The target is adenine phosphoribosyltransferase from Rhabditida, an order of nematodes; the sequence used may be only one domain of it. The enzyme salvages adenine by turning it into the nucleotide AMP. The binder is a minibinder of 93 residues.

Target sequence: MKLMRNPSLVDELCKTVAEHVRAEIPVPVNAVCGLESRGFLFGPPIAIALNVPFIPIRKKGKLPGKVLQASYKKEYGEDTLEMQADALDAQSKVLLVDDLLATGGTLAAAIELIEKAGGEVVEAFILVQLTYLNPLAHIPKHAPVFSLIEIDHQ

Starting binder sequence: GDDDDDDDDEEERRRKRRRKRNYLTMKILGLKLIILLLREEIEAYKAELEADPDGDDAGEYEEEIEELEKLEKIAMKMKKEAEKELKELEEEQ

Predicted structure:
Amino acid sequence: MKLMRNPSLVDELCKTVAEHVRAEIPVPVNAVCGLESRGFLFGPPIAIALNVPFIPIRKKGKLPGKVLQASYKKEYGEDTLEMQADALDAQSKVLLVDDLLATGGTLAAAIELIEKAGGEVVEAFILVQLTYLNPLAHIPKHAPVFSLIEIDHQ
Amino acid sequence: GDDDDDDDDEEERRRKRRRKRNYLTMKILGLKLIILLLREEIEAYKAELEADPDGDDAGEYEEEIEELEKLEKIAMKMKKEAEKELKELEEEQ
């Protein structure tokens, strides 16, 4: 809520992320995927800056039409992520964006979902990783993760 | 020749400096955003605690606030360090 009251910060950050993508990722990114809710705050501005579609990943039951699903276990129960079945294909080179990588379950499920849709995650761009929780142990090694900020201390 | 080697080294040094400047700029902006997000979440937990200070979840909320405030302090220190590093990089030119 208050983040959307600071549009210049969001705009500037997302433009610098787009510059990072153009400079450092060796293949042309042609889609941005972001997780609700905070990924919807900076995922679309990144997609606009790259001039590519933004594809939302949402919790079960919130997207219209046919969906693909991937589930992950959390401390108490299970959550399911959804994406529209026709959102990606075998030519999709995806930048996956998320704000926080703590335990890795949500990110791993999002990667699985994108791959189930036929796409390739060419980078998972993470604003903050809590490395002391060892989240990368739960992420497929073939999925490149870039973390802008790493916190290695409780 | 020697002149060719010197030009390549200077061009590579300029490219490395530009990439570092871009990275530090992105990091500072990201830290500003993270600090705002942390503060918003802290305020939300404090509001829940104030509304029901003797509730079953009050202890859990207190623990979350403490952890988030610790992360905020770390992020603020990191931002200060990144701003100093960027200023030093600009002064080298």

The site combines a helical face, including the target's L3, L9, E12, L13, T16, V17, H20 and E24, with strand residues such as F125, V128, L130, F146, I149 and I151. Loop residues M1, L127, L148, H153 and Q154 fill in around them. Much of it is greasy, with charged residues at the edges.

In the starting design, helix 1 of the binder did most of the work. Its M26 lay against the target's T16, V17, H20, F125, F146 and L148, while L29, L31, L33, I34 and L37 covered other hydrophobic patches. At the ends of this surface, R19 formed a salt bridge with the target's E24, and E43 formed one with K2. Helix 2 added L71 and I74 against I151, and M78 against I149. Every structure and every outcome here was computed, not measured, so whether any of these designs really binds is unknown.

The first candidate carried L29P + E40D + L71H. It outperformed the starting design in silico, and all three swaps were carried forward. On helix 1, P29 kept the target's E12 and L13 but gave up L9, and D40 exchanged a hydrogen bond to the backbone of K2 for packing on K2. On helix 2, H71 held I151, added L130 and formed a hydrogen bond with Y132. That bond may have helped, since leucine's side chain cannot make one, but the three swaps were not separated.

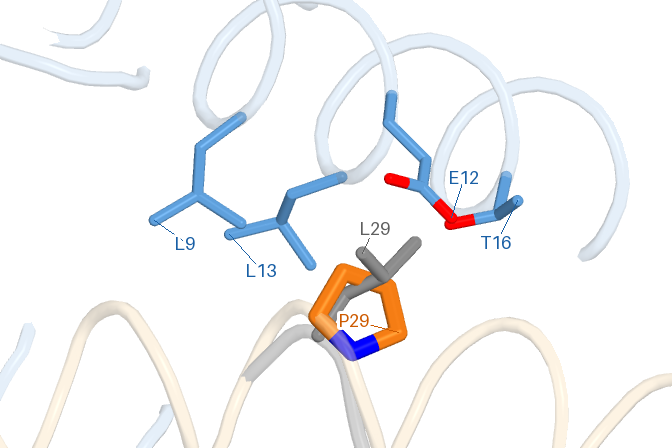
L29P on the binder, with the target's L9, E12, L13 and T16; the old side chain is gray, the new one orange and the target blue. Each close-up shows one of several predicted models, with close polar atoms joined by dashes; the discussion ignores those that don't recur across predictions.

Next came L33F + K70S + H71T. Predicted binding was about level, so the best design so far stayed as it was. On helix 1, F33 kept the target's L3 and L13 and reached V10, F42 and L127 as well. On helix 2, T71 made only slight contact with I151 and lost the bond to Y132, and S70 touched Q154 only lightly. The larger ring's gains were possibly offset by the smaller threonine's losses.

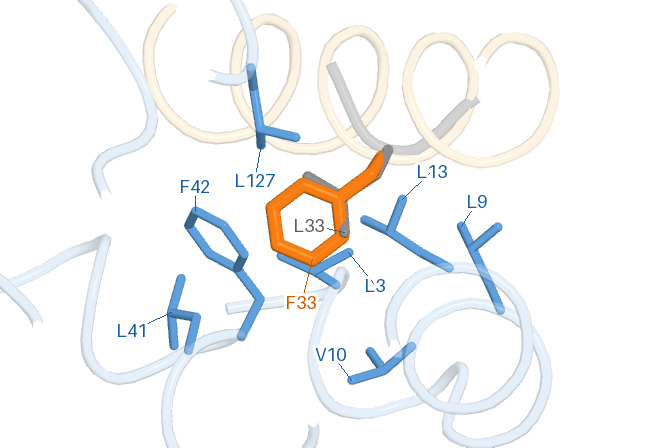
L33F on the binder, with the target's L3, L9, V10, L13, L41, F42 and L127.

The following candidate paired K27A + L31F, both on helix 1. It underperformed the best design so far in silico. K27 had packed on the target's L148 and I149, whereas A27 only grazed L148. F31 kept I149 and gained L148. The short alanine probably gave up useful contact, though H71, itself unchanged, also lost its bond to Y132.

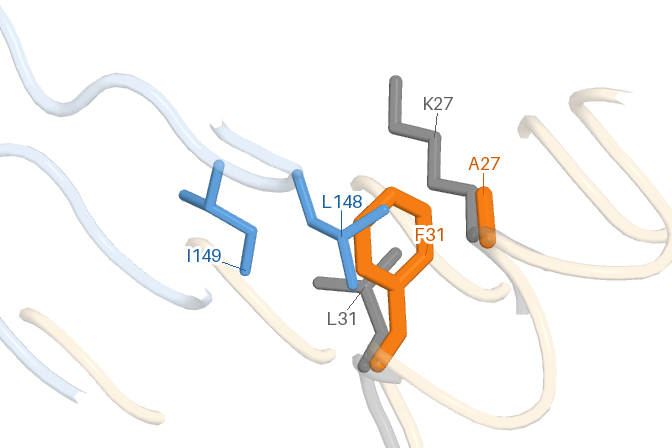
K27A and L31F on the binder, with the target's L148 and I149.

T25I + H71Y + M78Q was then tried, and the modelled interaction got weaker. I25 packed more firmly on the target's T16 than T25 had, and Y71 kept every contact of H71 while adding H153. On helix 2, M78 had rested on I149; Q78 instead formed a hydrogen bond to the backbone of E150. Trading a greasy contact for a polar one is a possible reason, but the swaps came together.

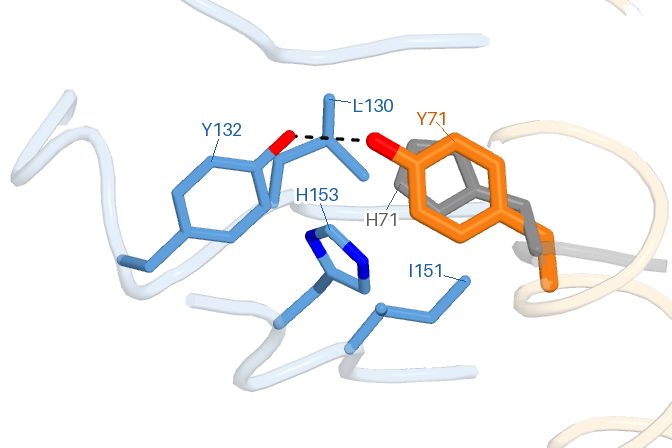
H71Y on the binder, with the target's L130, Y132, I151 and H153.

Another candidate combined G30A + K32E on helix 1 with K70D on helix 2. It was expected to hurt binding badly. Yet A30 gained packing on the target's L148, E32 still lay on L9 as K32 had, and D70 touched Q154 lightly where K70 had touched H153. These contacts don't account for so large a drop. Two lysines had become acids on a binder facing several acidic target residues, so charge may have contributed.

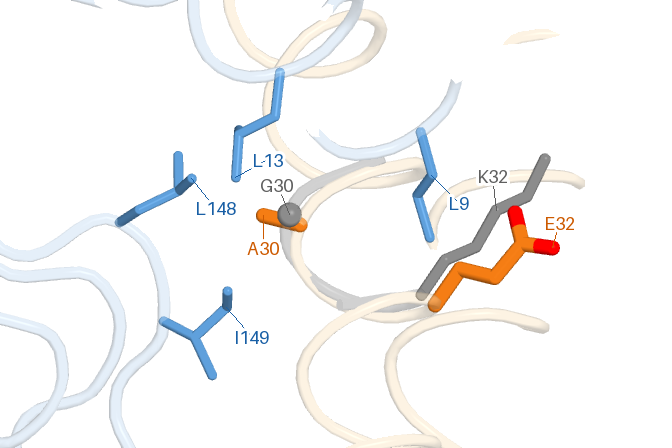
G30A and K32E on the binder, with the target's L9, L13, L148 and I149.

P29L + K32L put two leucines on helix 1. Predicted binding was essentially unchanged, and neither swap was kept. L29 regained the target's L9 beside E12 and L13, and L32 packed on L9 just as K32 had. Nearby, N22 gained contacts with T16 and E19, but Y23 lost its hydrogen bond to the backbone of L148 and K27 lost I149. Gains and losses probably balanced.

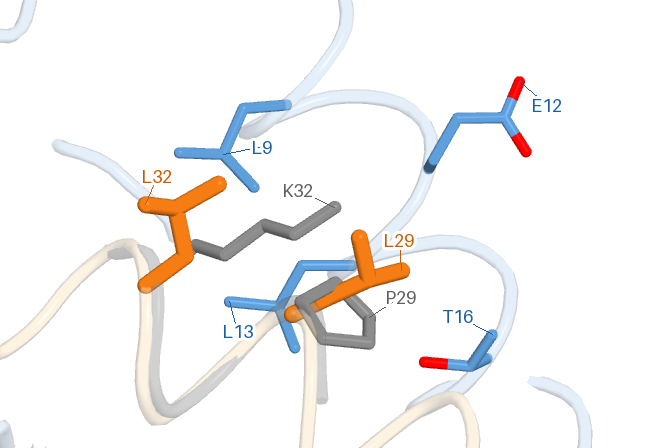
P29L and K32L on the binder, with the target's L9, E12, L13 and T16.

K27I + L36F + H71W followed. The modelled interaction got far weaker, and the prediction settled on no reliable placement, so there are no new contacts to interpret. In the best design so far, K27 packed on the target's L148 and I149, L36 lay lightly near N6 and L9, and H71 served L130, I151 and Y132. The bulk of tryptophan may have been hard to fit at 71, but nothing isolates it.

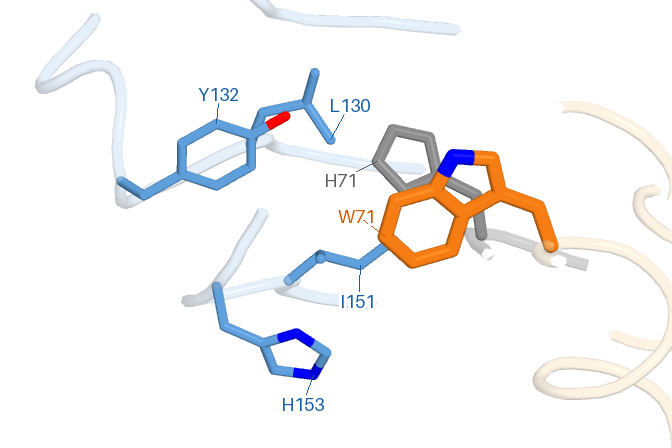
H71W on the binder, with the target's L130, Y132, I151 and H153.

M26Y + E43W changed two helix 1 residues with quite different jobs. Predicted binding was much weaker, again without a trustworthy placement. M26 had filled the pocket formed by the target's T16, V17, H20, F125, F146 and L148, and E43 had paired with K2. Tryptophan carries no charge to replace that salt bridge, which may be part of the reason; the effect of Y26 can't be separated.

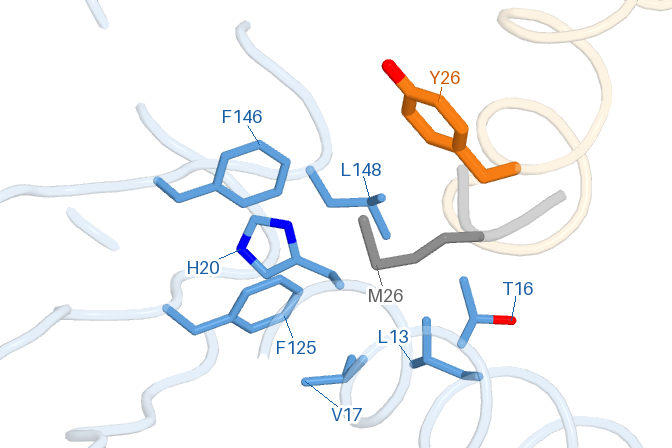
M26Y on the binder, with the target's L13, T16, V17, H20, F125, F146 and L148.

The pocket was revisited with M26L, joined by M78F on helix 2. This candidate underperformed in silico. L26 touched all the target residues that M26 had, and F78 still packed on I149, so the swapped positions themselves don't explain the result. Elsewhere, L33 gained F42 and L127, while K27 lost I149 and H71 lost its bond to Y132. Those two losses may have mattered.

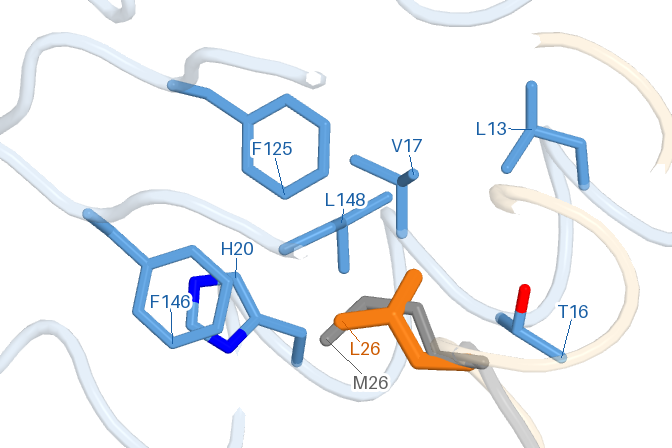
M26L on the binder, with the target's L13, T16, V17, H20, F125, F146 and L148.

T25I + D40H + E43F altered helix 1 at both ends of the interface. Predicted binding was weaker. I25 again packed on the target's T16, and L36 gained N6. At the other end, H40 only brushed K2, where D40 had packed, and F43 had no steady contact in place of the salt bridge to K2. Removing two acids beside a lysine likely cost favorable charge.

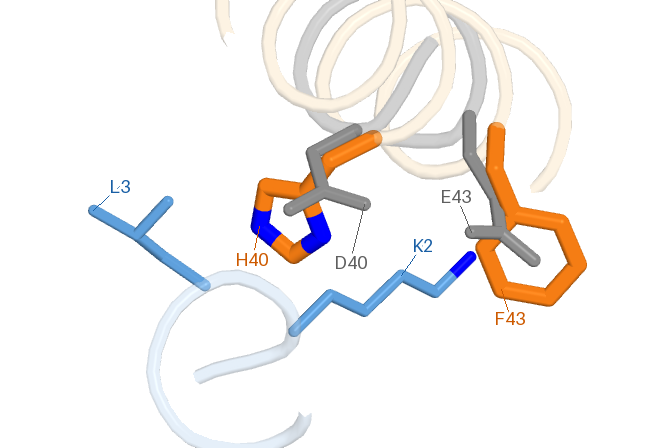
D40H and E43F on the binder, with the target's K2 and L3.

K27D + D40E was expected to hurt strongly, and the model found no dependable placement. K27 had lain on the target's L148 and I149, and D40 on K2. Glutamate had already occupied position 40 in the starting design, which makes the charge reversal at 27 the likelier problem. Without a placement or a separate test, that remains a guess.

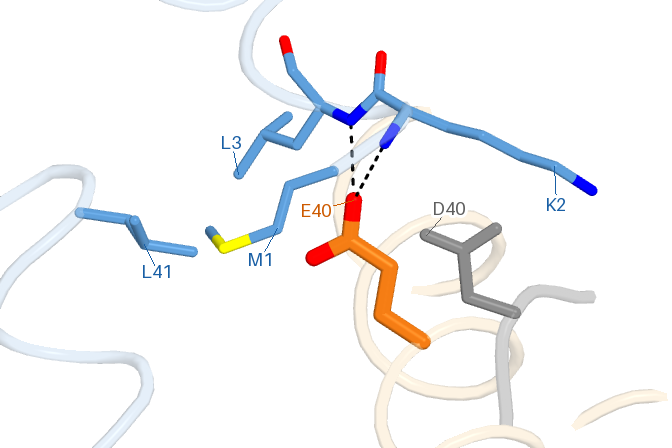
D40E on the binder, with the target's M1, K2, L3 and L41.

R19P + E41W came next, both on helix 1. The candidate fell far behind the best design so far in silico. P19 lost the salt bridge that R19 had made with the target's E24 and found no steady contact instead. W41 packed on R38, which E41 had only skimmed. The lost charge pair is a plausible cause, and the added tryptophan contact evidently did not make up for it.

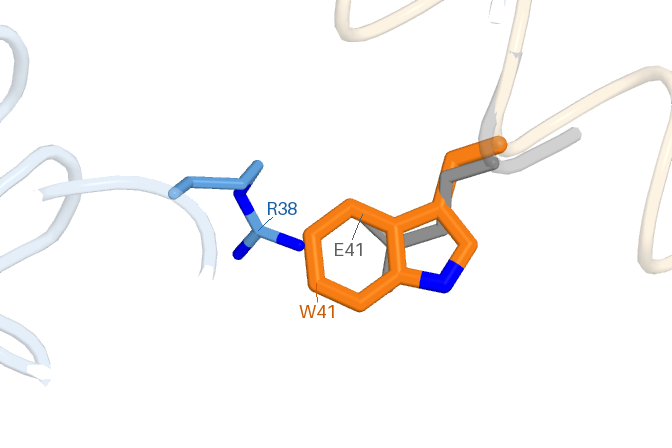
E41W on the binder, with the target's R38.

L33V + K70N made one change on each helix. Predicted binding was stronger, and both swaps were carried forward. V33 kept the target's L3 and L13 and added L9, despite being smaller than leucine. N70 packed on Q154 and formed a hydrogen bond to its backbone, where K70 had barely met H153. L36 also gained L3. The new polar contact may have helped, but the two swaps were never split.

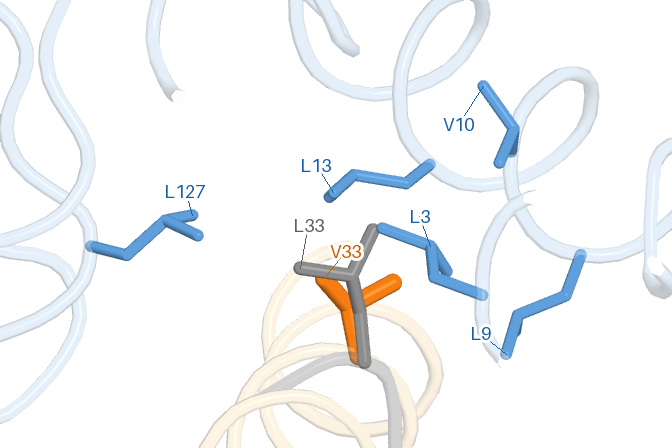
L33V on the binder, with the target's L3, L9, V10, L13 and L127.

I34F + L37M was built on that new best. The two came out about even, and the swaps were dropped. F34 kept the target's V128 and I149 and exchanged L127 for I151. M37 kept L3 and added R38, F42 and D99. However, L36 lost L3 and M78 lost I149, so the wider reach on helix 1 was probably offset nearby.

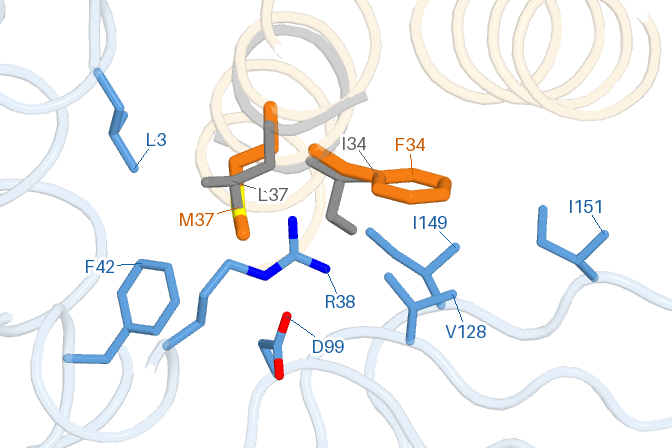
I34F and L37M on the binder, with the target's L3, R38, F42, D99, V128, I149 and I151.

K27R + L31R + N70Q was predicted to bind far more weakly. On helix 1, R27 formed hydrogen bonds to the backbone of the target's S147 and L148 but lost I149, while R31 kept I149 and bonded to the backbone of L148. On helix 2, Q70 lost all steady contact with Q154. The hydrogen bonds of Y23 to L148 and H71 to Y132 also vanished. New polar contacts apparently did not repay the old ones.

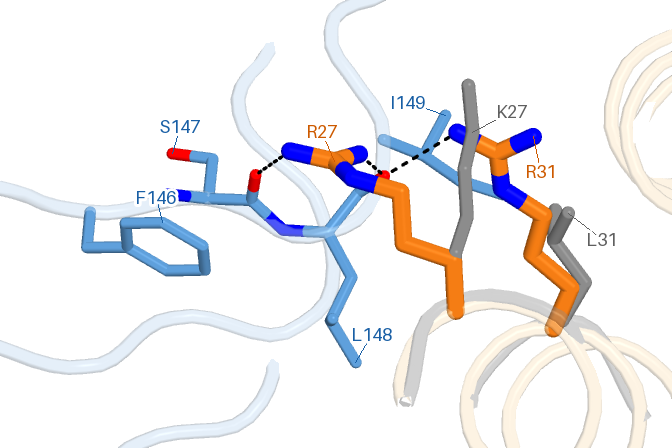
K27R and L31R on the binder, with the target's F146, S147, L148 and I149.

P29L + L37M + E72K left predicted binding about where it was, so the best design so far stood. L29 kept the target's E12 and L13 and added T16. M37 again reached R38, F42 and D99 beside L3, and K72, like E72, had no steady contact. Y23 lost its bond to the backbone of L148, and D40 lost its bond to the backbone of K2. These losses may have cancelled the extra packing.

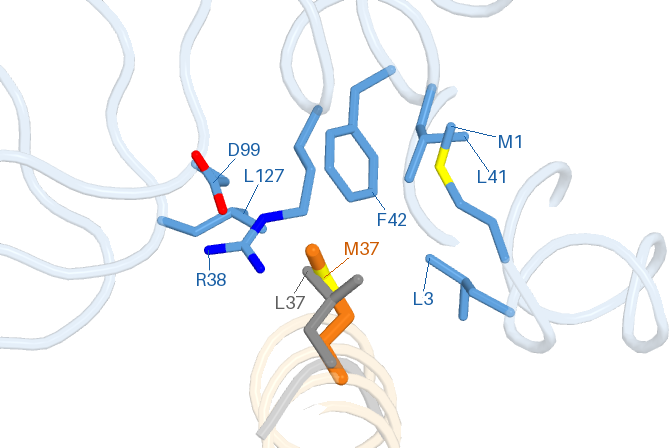
L37M on the binder, with the target's M1, L3, R38, L41, F42, D99 and L127.

The best design overall was therefore the starting design with L29P, L33V, E40D, K70N and L71H. It was predicted to bind more strongly than the start, with a confident computed interface.

Final binder sequence: GDDDDDDDDEEERRRKRRRKRNYLTMKIPGLKVIILLLRDEIEAYKAELEADPDGDDAGEYEEEIEELENHEKIAMKMKKEAEKELKELEEEQ

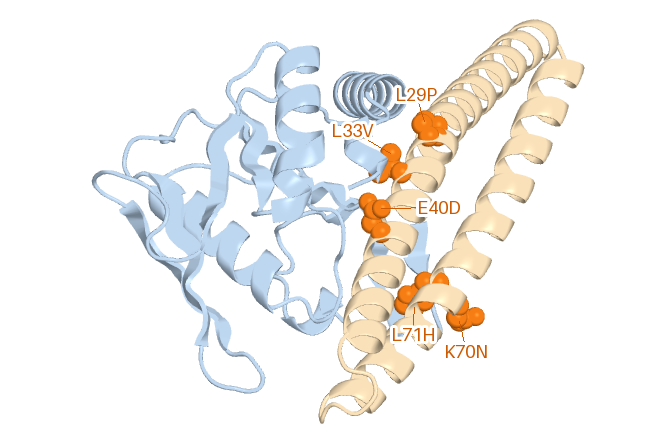
The whole final complex, target in pale blue and binder in pale orange, with side chains that differ from the start shown as orange spheres.

What does this target want from a binder? The predictions favor a mostly greasy helix 1 with charges at its ends. M26 filled the central pocket, and both replacements tried there, leucine and tyrosine, came in weaker candidates. Positions 33, 34 and 37 call for hydrophobic side chains but tolerated some variety in size, and position 29 accepted proline or leucine. L31 is best left hydrophobic and unchanged, since phenylalanine and arginine both appeared in candidates that lost ground.

At the ends, the predictions favor a positive R19 facing the target's E24 and a negative E43 facing K2, with an acid at 40 beside it. K27 also seems worth keeping: alanine, isoleucine, aspartate and arginine all came in weaker candidates, though never alone. On helix 2, they favor H71 for its bond to Y132, N70 for the backbone of Q154, and M78 against I149.

The swaps to avoid are those that remove the end charges, turn K27 or K32 acidic, or put tryptophan at 71. Most of these were tested in company, so each is a lean rather than a rule. More contact alone was no guarantee either: several swaps widened the packing without strengthening predicted binding.